Nanobody variants against a PilZ domain-containing protein

The target is a PilZ domain-containing protein from Bacillales.

Target sequence: MLYKRTEYFRYTFGEPLEAEFRIFKAEGQSNPGECKMLDLSPGGAKLYSTYDIPVGQRDVRLSLKFTVYNYPLDIYGKVLWKKPFNQGHMYGFEFEEDRKLGELIIGELKLRRRAEADAER

Starting nanobody, numbered sequentially along the chain: EVQLVESGGGLVQPGGSLTLSCAASGFSVRYSTMAWYRQAPGKKRELVAGIASKSLISYMDSVKGRFTISRDNAKNSVYLQMNSLRAEDTAVYYCATDSWNIFTPDQVWGQGTLVTVSS

Predicted complex (target, then binder):
Amino acid sequence: MLYKRTEYFRYTFGEPLEAEFRIFKAEGQSNPGECKMLDLSPGGAKLYSTYDIPVGQRDVRLSLKFTVYNYPLDIYGKVLWKKPFNQGHMYGFEFEEDRKLGELIIGELKLRRRAEADAER
Amino acid sequence: EVQLVESGGGLVQPGGSLTLSCAASGFSVRYSTMAWYRQAPGKKRELVAGIASKSLISYMDSVKGRFTISRDNAKNSVYLQMNSLRAEDTAVYYCATDSWNIFTPDQVWGQGTLVTVSS
């Protein structure tokens, strides 16, 4: 099978990583909302939240704040899909393209994976 | 190659219990969101229970308190303990895994196992 960009590097957290989002619209930004990050790649993440985040709305932009290992990240993107889970939804979140942030994500994931492997020794 | 094999379905009287099992291969259940769905004749397939982690577990309202989803990472298996069964729980039960893909919510499904709750 040929290698695809969207399946390049994907990390699944043993327990979801705590994250914070904000919604940006023409009339302003939302207060921060809590979410949990289940999976992460340089291009996006799978999220869970009890907040109902809009999908496919024009002129809606989100930011996502989280720390994988050591470096706090604040990344803009959008929600591509949602489906019900528990008292909220699972979301597919696509990052806006930013090569520098993608490289930071990869670096942070490698550090976290090494730390987890050392702890499981 | 990802595969899911359900077992443990059968005929049971109302108020009875069953344990469904889902054996997974080709991936680790430890790092996957695993779910049980059910589909009764003429109805849409519905999420019964899901487990994303120890701290993130979902149940549909009508089964809450009666059904318990769990996973055994060593056996690479997921279970659905079903207690206090009712006639309306009659359905084919499917094990599913939600593979990560930011563009679509992909799923892989097992073949299903039939649960019949009848007097």

All structures and binding outcomes described here are computed predictions, not measurements.

1. The first design changes the binder's R to T at position 30 in CDR1 and W to Y at position 100 in CDR3. R30 forms a salt bridge with target E120, and the W100 backbone hydrogen-bonds to target R10. The design ranks about level with the start, which remains the running best. T30 has no stable partner, while Y100 keeps the backbone bond and rests against R10. The salt bridge may be dispensable, or the edits may offset each other.

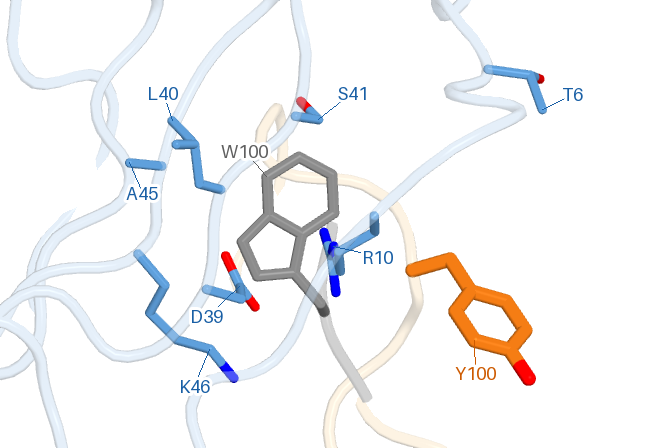
W to Y at position 100 near target R10, D39 and K46, with the old side chain gray, the new one orange and target residues blue. Only one of the repeated predictions is pictured each time, with dashes for its possible hydrogen bonds; only those that persist from model to model count as bonds in the text.

2. S to N at position 55 alters a CDR2 residue that hydrogen-bonds to target E15. The edit is predicted to weaken binding and is dropped. N55 makes no lasting contact, and binder S53 also loses its bond to E15. The longer amide probably cannot reproduce the geometry of the serine hydroxyl.

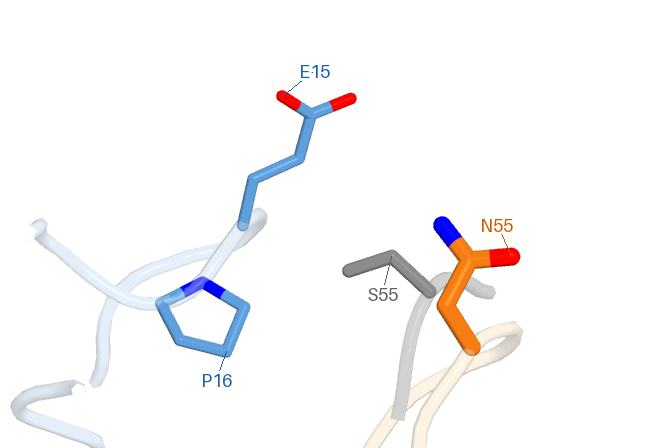
S to N at position 55, beside target E15 and P16.

3. In CDR3, T to S at position 104 removes a methyl group from a residue that grazes target W81. The edit is predicted to be harmless but is not kept. S104 grazes W81 too, suggesting that the methyl contributes little. Elsewhere, binder I57 loses its backbone bond to target N86.

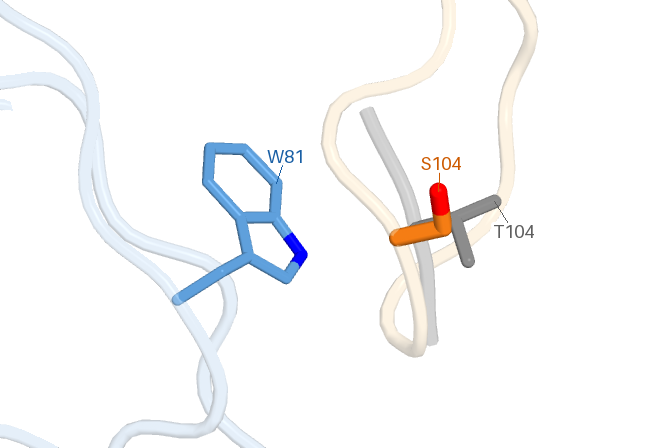
T to S at position 104, beside target W81.

4. This design pairs S to D at position 53 in CDR2 with P to L at position 105 in CDR3. S53 hydrogen-bonds to target E15 and lies against P16, while P105 rests on target W81. It ranks far lower and is discarded. No reliable binding arrangement emerges. Aspartate may repel E15, and losing proline may loosen CDR3, but the effects cannot be separated.

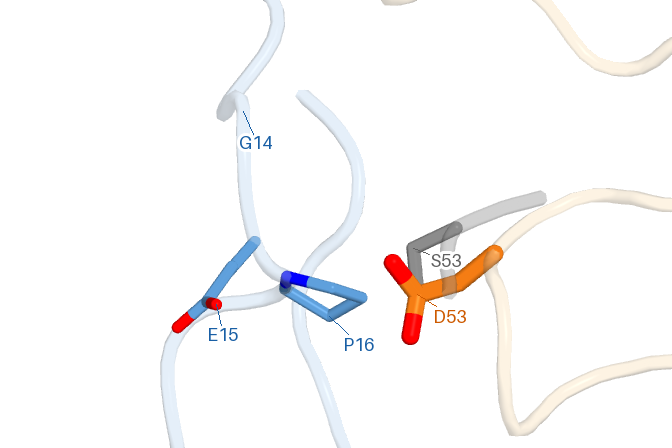
S to D at position 53, with target G14, E15 and P16.

5. L to V at position 56 shortens a CDR2 side chain seated against target Y48 and F85. The calculation strongly disfavors it, so leucine stays. The binder's placement becomes uncertain, plausibly because valine, branching close to the backbone, cannot reach across these aromatic rings.

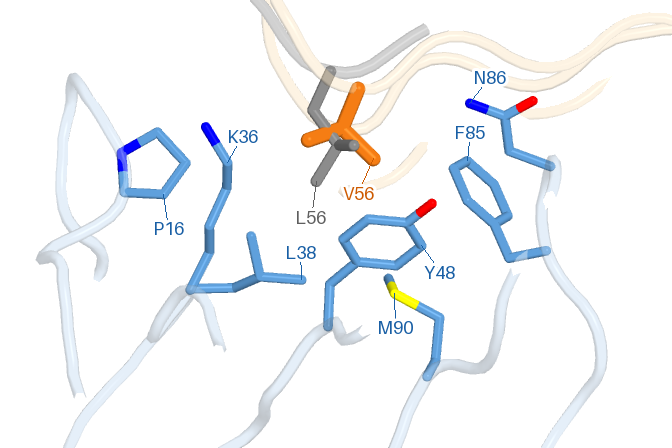
L to V at position 56, among target L38, Y48, F85 and M90.

6. K to N at position 54 replaces a CDR2 residue whose backbone hydrogen-bonds to target E15. The design ranks far below the running best and is set aside. It has no dependable pose, and a contact made through the backbone does not explain why this side chain costs so much.

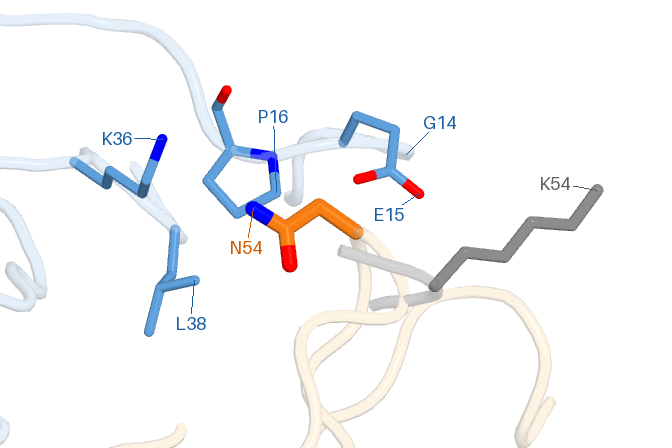
K to N at position 54, laid onto the earlier design's pose near target E15, P16 and K36.

7. At the same site, K to E at position 54 reverses the charge of the residue whose backbone bonds to target E15. This design ranks higher and becomes the running best. E54 has no persistent target contact, binder S53 loses its bond to E15, and binder L56 gains contact with target N86. CDR2 may settle differently, although the contacts do not clearly explain the gain.

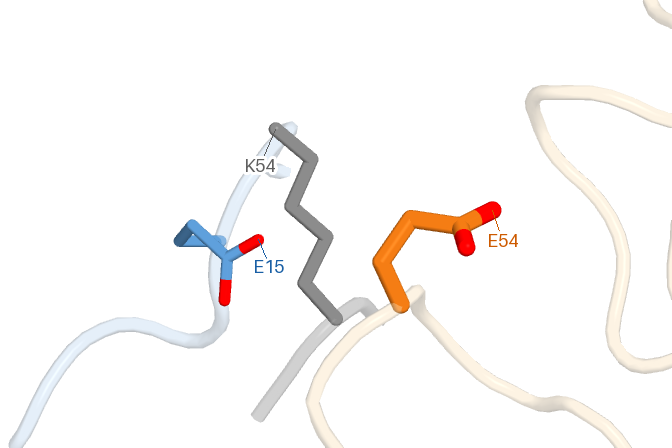
K to E at position 54, beside target E15.

8. Next come L to F at position 56 and S to G at position 58. L56 contacts target Y48, F85 and N86, while S58 lies against F85 and N86 and hydrogen-bonds to the N86 backbone. Together they are predicted to be very harmful, and neither is kept. The binder cannot be placed with confidence. Phenylalanine could crowd the site, and glycine gives up a hydroxyl while adding flexibility, so either may be responsible.

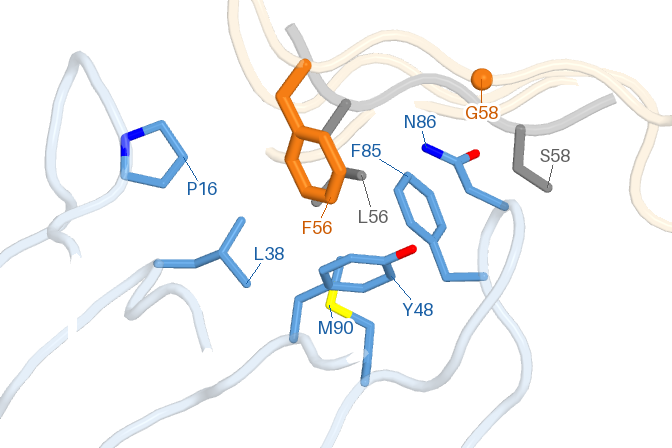
L to F at position 56 and S to G at position 58, near target Y48, F85 and N86.

9. Y to F at position 31 removes the hydroxyl from a CDR1 residue that leans on target T12 and bonds to it through the backbone. The ranking is essentially unchanged, and tyrosine stays. F31 still leans on T12, without the bond, and binder T33 gains contact with target F85. The hydroxyl appears unnecessary.

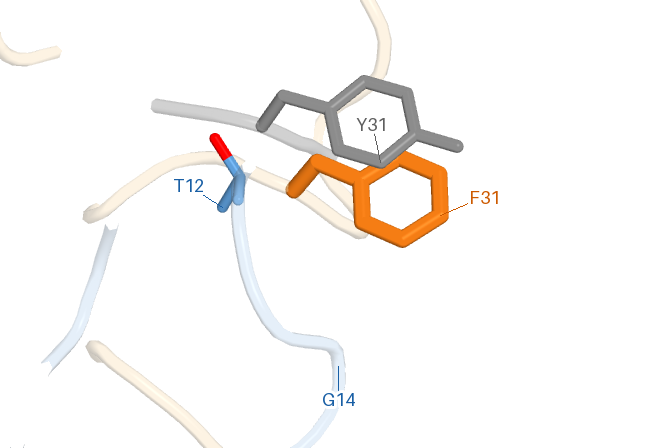
Y to F at position 31, with target T12 and G14.

10. G to F at position 50 adds a large ring where CDR2 only skims target F85. The edit is predicted to weaken binding greatly and is rejected. No trustworthy pose results, perhaps because there is no room for the ring.

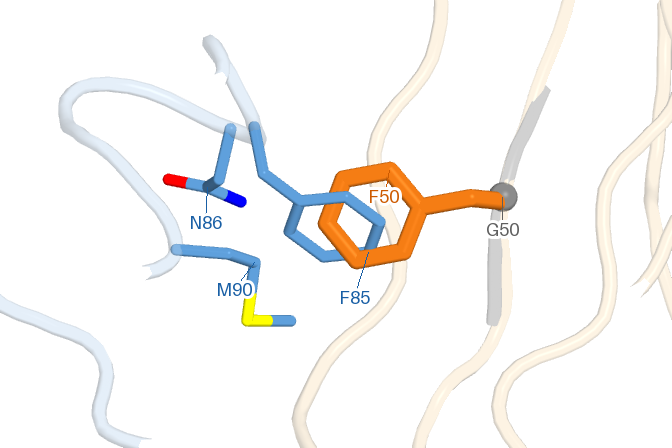
G to F at position 50, laid onto the earlier design's pose near target F85, N86 and M90.

11. A to P at position 52 changes a small CDR2 residue nestled against target F85. It ranks far lower, so alanine is retained. The binding arrangement is unresolved. Proline restricts the backbone and lacks an amide hydrogen, which may distort the loop.

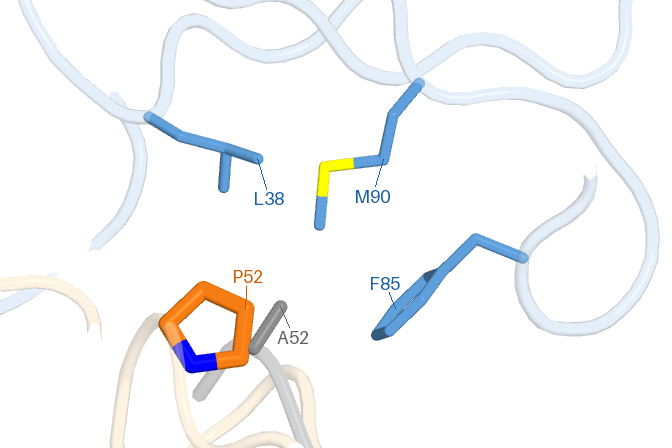
A to P at position 52, facing target L38, F85 and M90.

12. T to I at position 33 in CDR1 accompanies F to N at position 103 in CDR3. T33 lightly brushes target K46, F85 and M90, and F103 lies against target L80 and E94. The pair is strongly disfavored by the calculation and dropped. The pose is uncertain. Asparagine would cover L80 poorly, but the bulkier isoleucine could also be responsible.

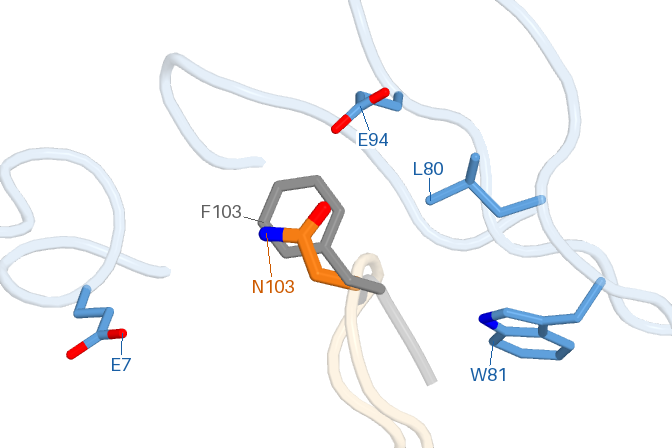
F to N at position 103, near target L80, W81 and E94.

13. Y to F at position 31 returns, now with Q to D at position 107 in CDR3. Y31 rests on and bonds to target T12, while Q107 just reaches target K83. The design ranks lower, leaving the running best unchanged. F31 preserves the T12 contacts, and D107 forms a salt bridge with K83, but binder D98 loses its own. Since F31 alone is neutral, D107 is the likelier cause, perhaps by competing with D98 for the lysine.

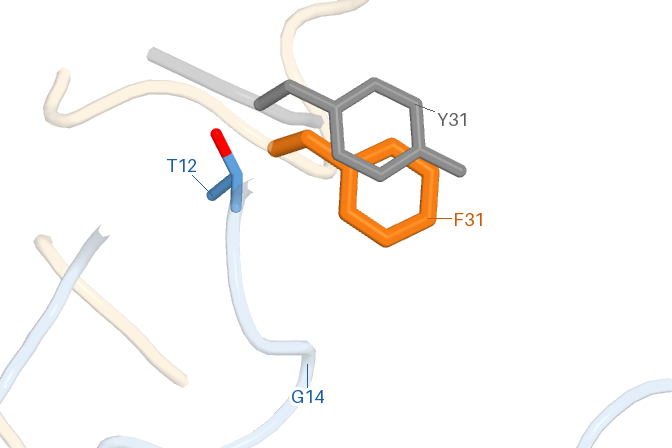
Y to F at position 31, beside target T12 and G14.

14. Y to H at position 31 is combined with T to S at position 104. Y31 has its contact and backbone bond with target T12, and T104 grazes target W81. The calculation favors this design, and both edits are carried forward. H31 stays against T12 without the bond, and S104 still grazes W81. The neutral result for S104 in design 3 points tentatively to histidine, but H31 is not tested alone and the contacts do not explain the gain.

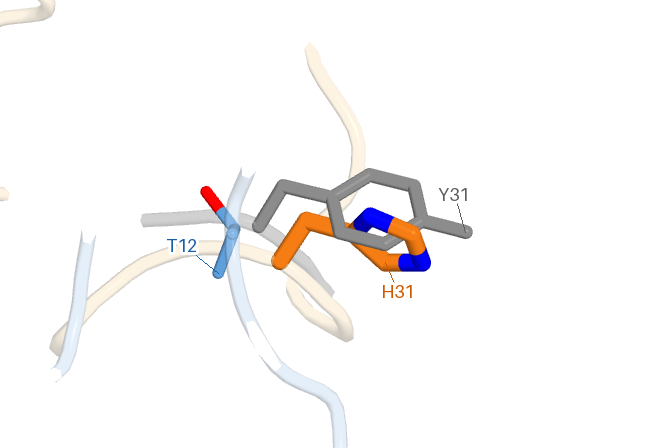
Y to H at position 31, beside target T12.

15. This design makes T to I at position 33 and E to P at position 54. Both old residues make only glancing contact, T33 with target L38, F85 and M90, and E54 with target E15. It ranks far lower and is not adopted. I33 presses against L38 and M90, while P54 skims target G14 and E15. The added hydrophobic contact may come with crowding, or proline may strain CDR2. Neither edit is isolated.

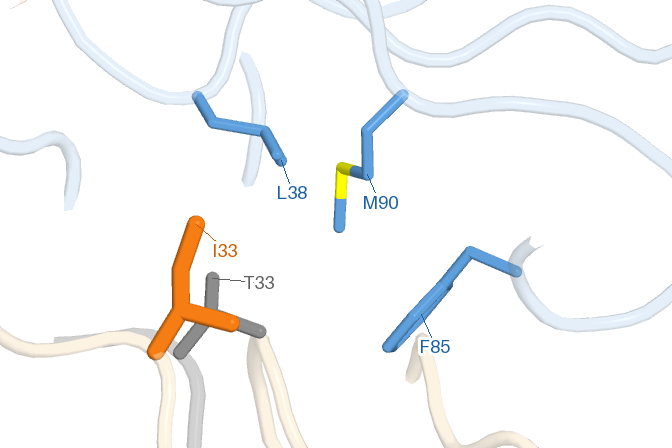
T to I at position 33, facing target L38, F85 and M90.

16. F to L at position 103 replaces a ring that contacts target G43, L80 and E94. The edit is predicted to strengthen binding and joins the running best. L103 retains L80 and E94. Binder H31 gains a backbone bond to target R10, while binder A52 and I102 gain contact with target L38 and K46, respectively. A smaller, still hydrophobic side chain may let the loops seat more closely.

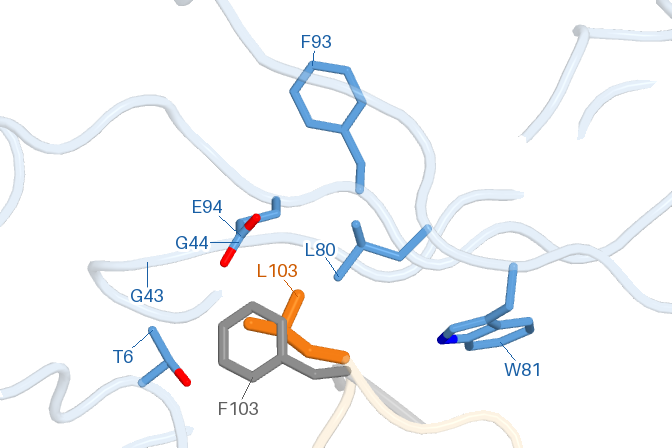
F to L at position 103, among target G43, L80, W81 and E94.

17. S to Y at position 32 enlarges a CDR1 residue in marginal contact with target R10. It is predicted to be harmful, and serine stays. Y32 lies against R10, and binder T33 and I102 gain contact with target F85 and L40, respectively. However, binder W100 no longer rests on R10, and I102 leaves target G44. Tyrosine may therefore displace more useful CDR3 contacts.

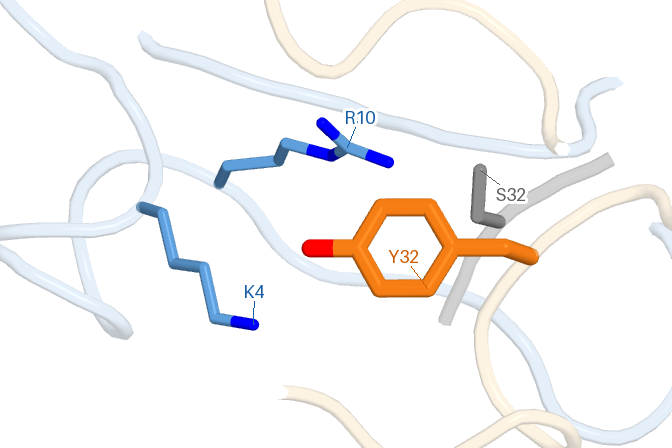
S to Y at position 32, near target K4 and R10.

Design 16 is the best overall. It ranks far higher than the start, with a confidently predicted interface, and carries Y to H at position 31, K to E at position 54, F to L at position 103 and T to S at position 104.

Final sequence: EVQLVESGGGLVQPGGSLTLSCAASGFSVRHSTMAWYRQAPGKKRELVAGIASESLISYMDSVKGRFTISRDNAKNSVYLQMNSLRAEDTAVYYCATDSWNILSPDQVWGQGTLVTVSS

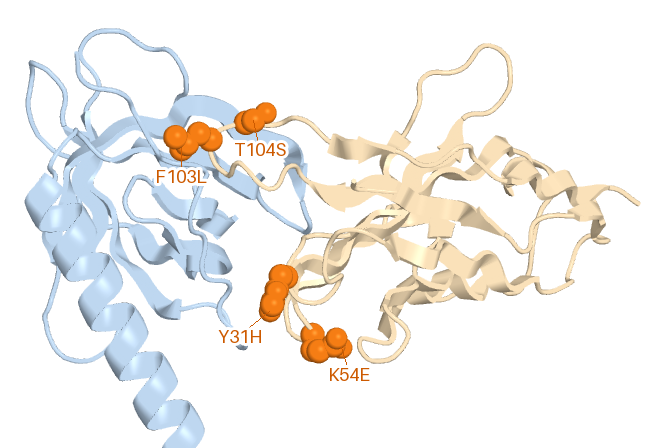
The final complex, with the target pale blue, the binder pale orange and side chains that differ from the start as orange spheres.

For this target, the predictions favor a closely fitted CDR2. Small A52 and aliphatic L56 cover the hydrophobic patch of target L38, Y48 and F85. Short polar residues flank them, with S55 bonding to target E15 and S58 to target N86, which also engages the I57 backbone. Glutamate is preferred at position 54, for reasons the contacts leave unclear.

In CDR3, the favored design pairs acidic D98 with target K46 and K83 and lays aromatic W100 against target R10. Hydrophobic I102 contacts target G44 to K46, L103 covers target L80 and E94, and P105 rests on target W81. In CDR1, a ring at position 31 sits against target T12, with histidine in the best design.

The predictions disfavor large rings at binder positions 32 and 50, proline at 52, asparagine at 54 or 55, valine at 56 and probably an acid at 107. Isoleucine at 33 fares poorly, though it is seen only alongside other edits. A new contact is not in itself a predicted gain, particularly when it takes a target residue from an existing partner.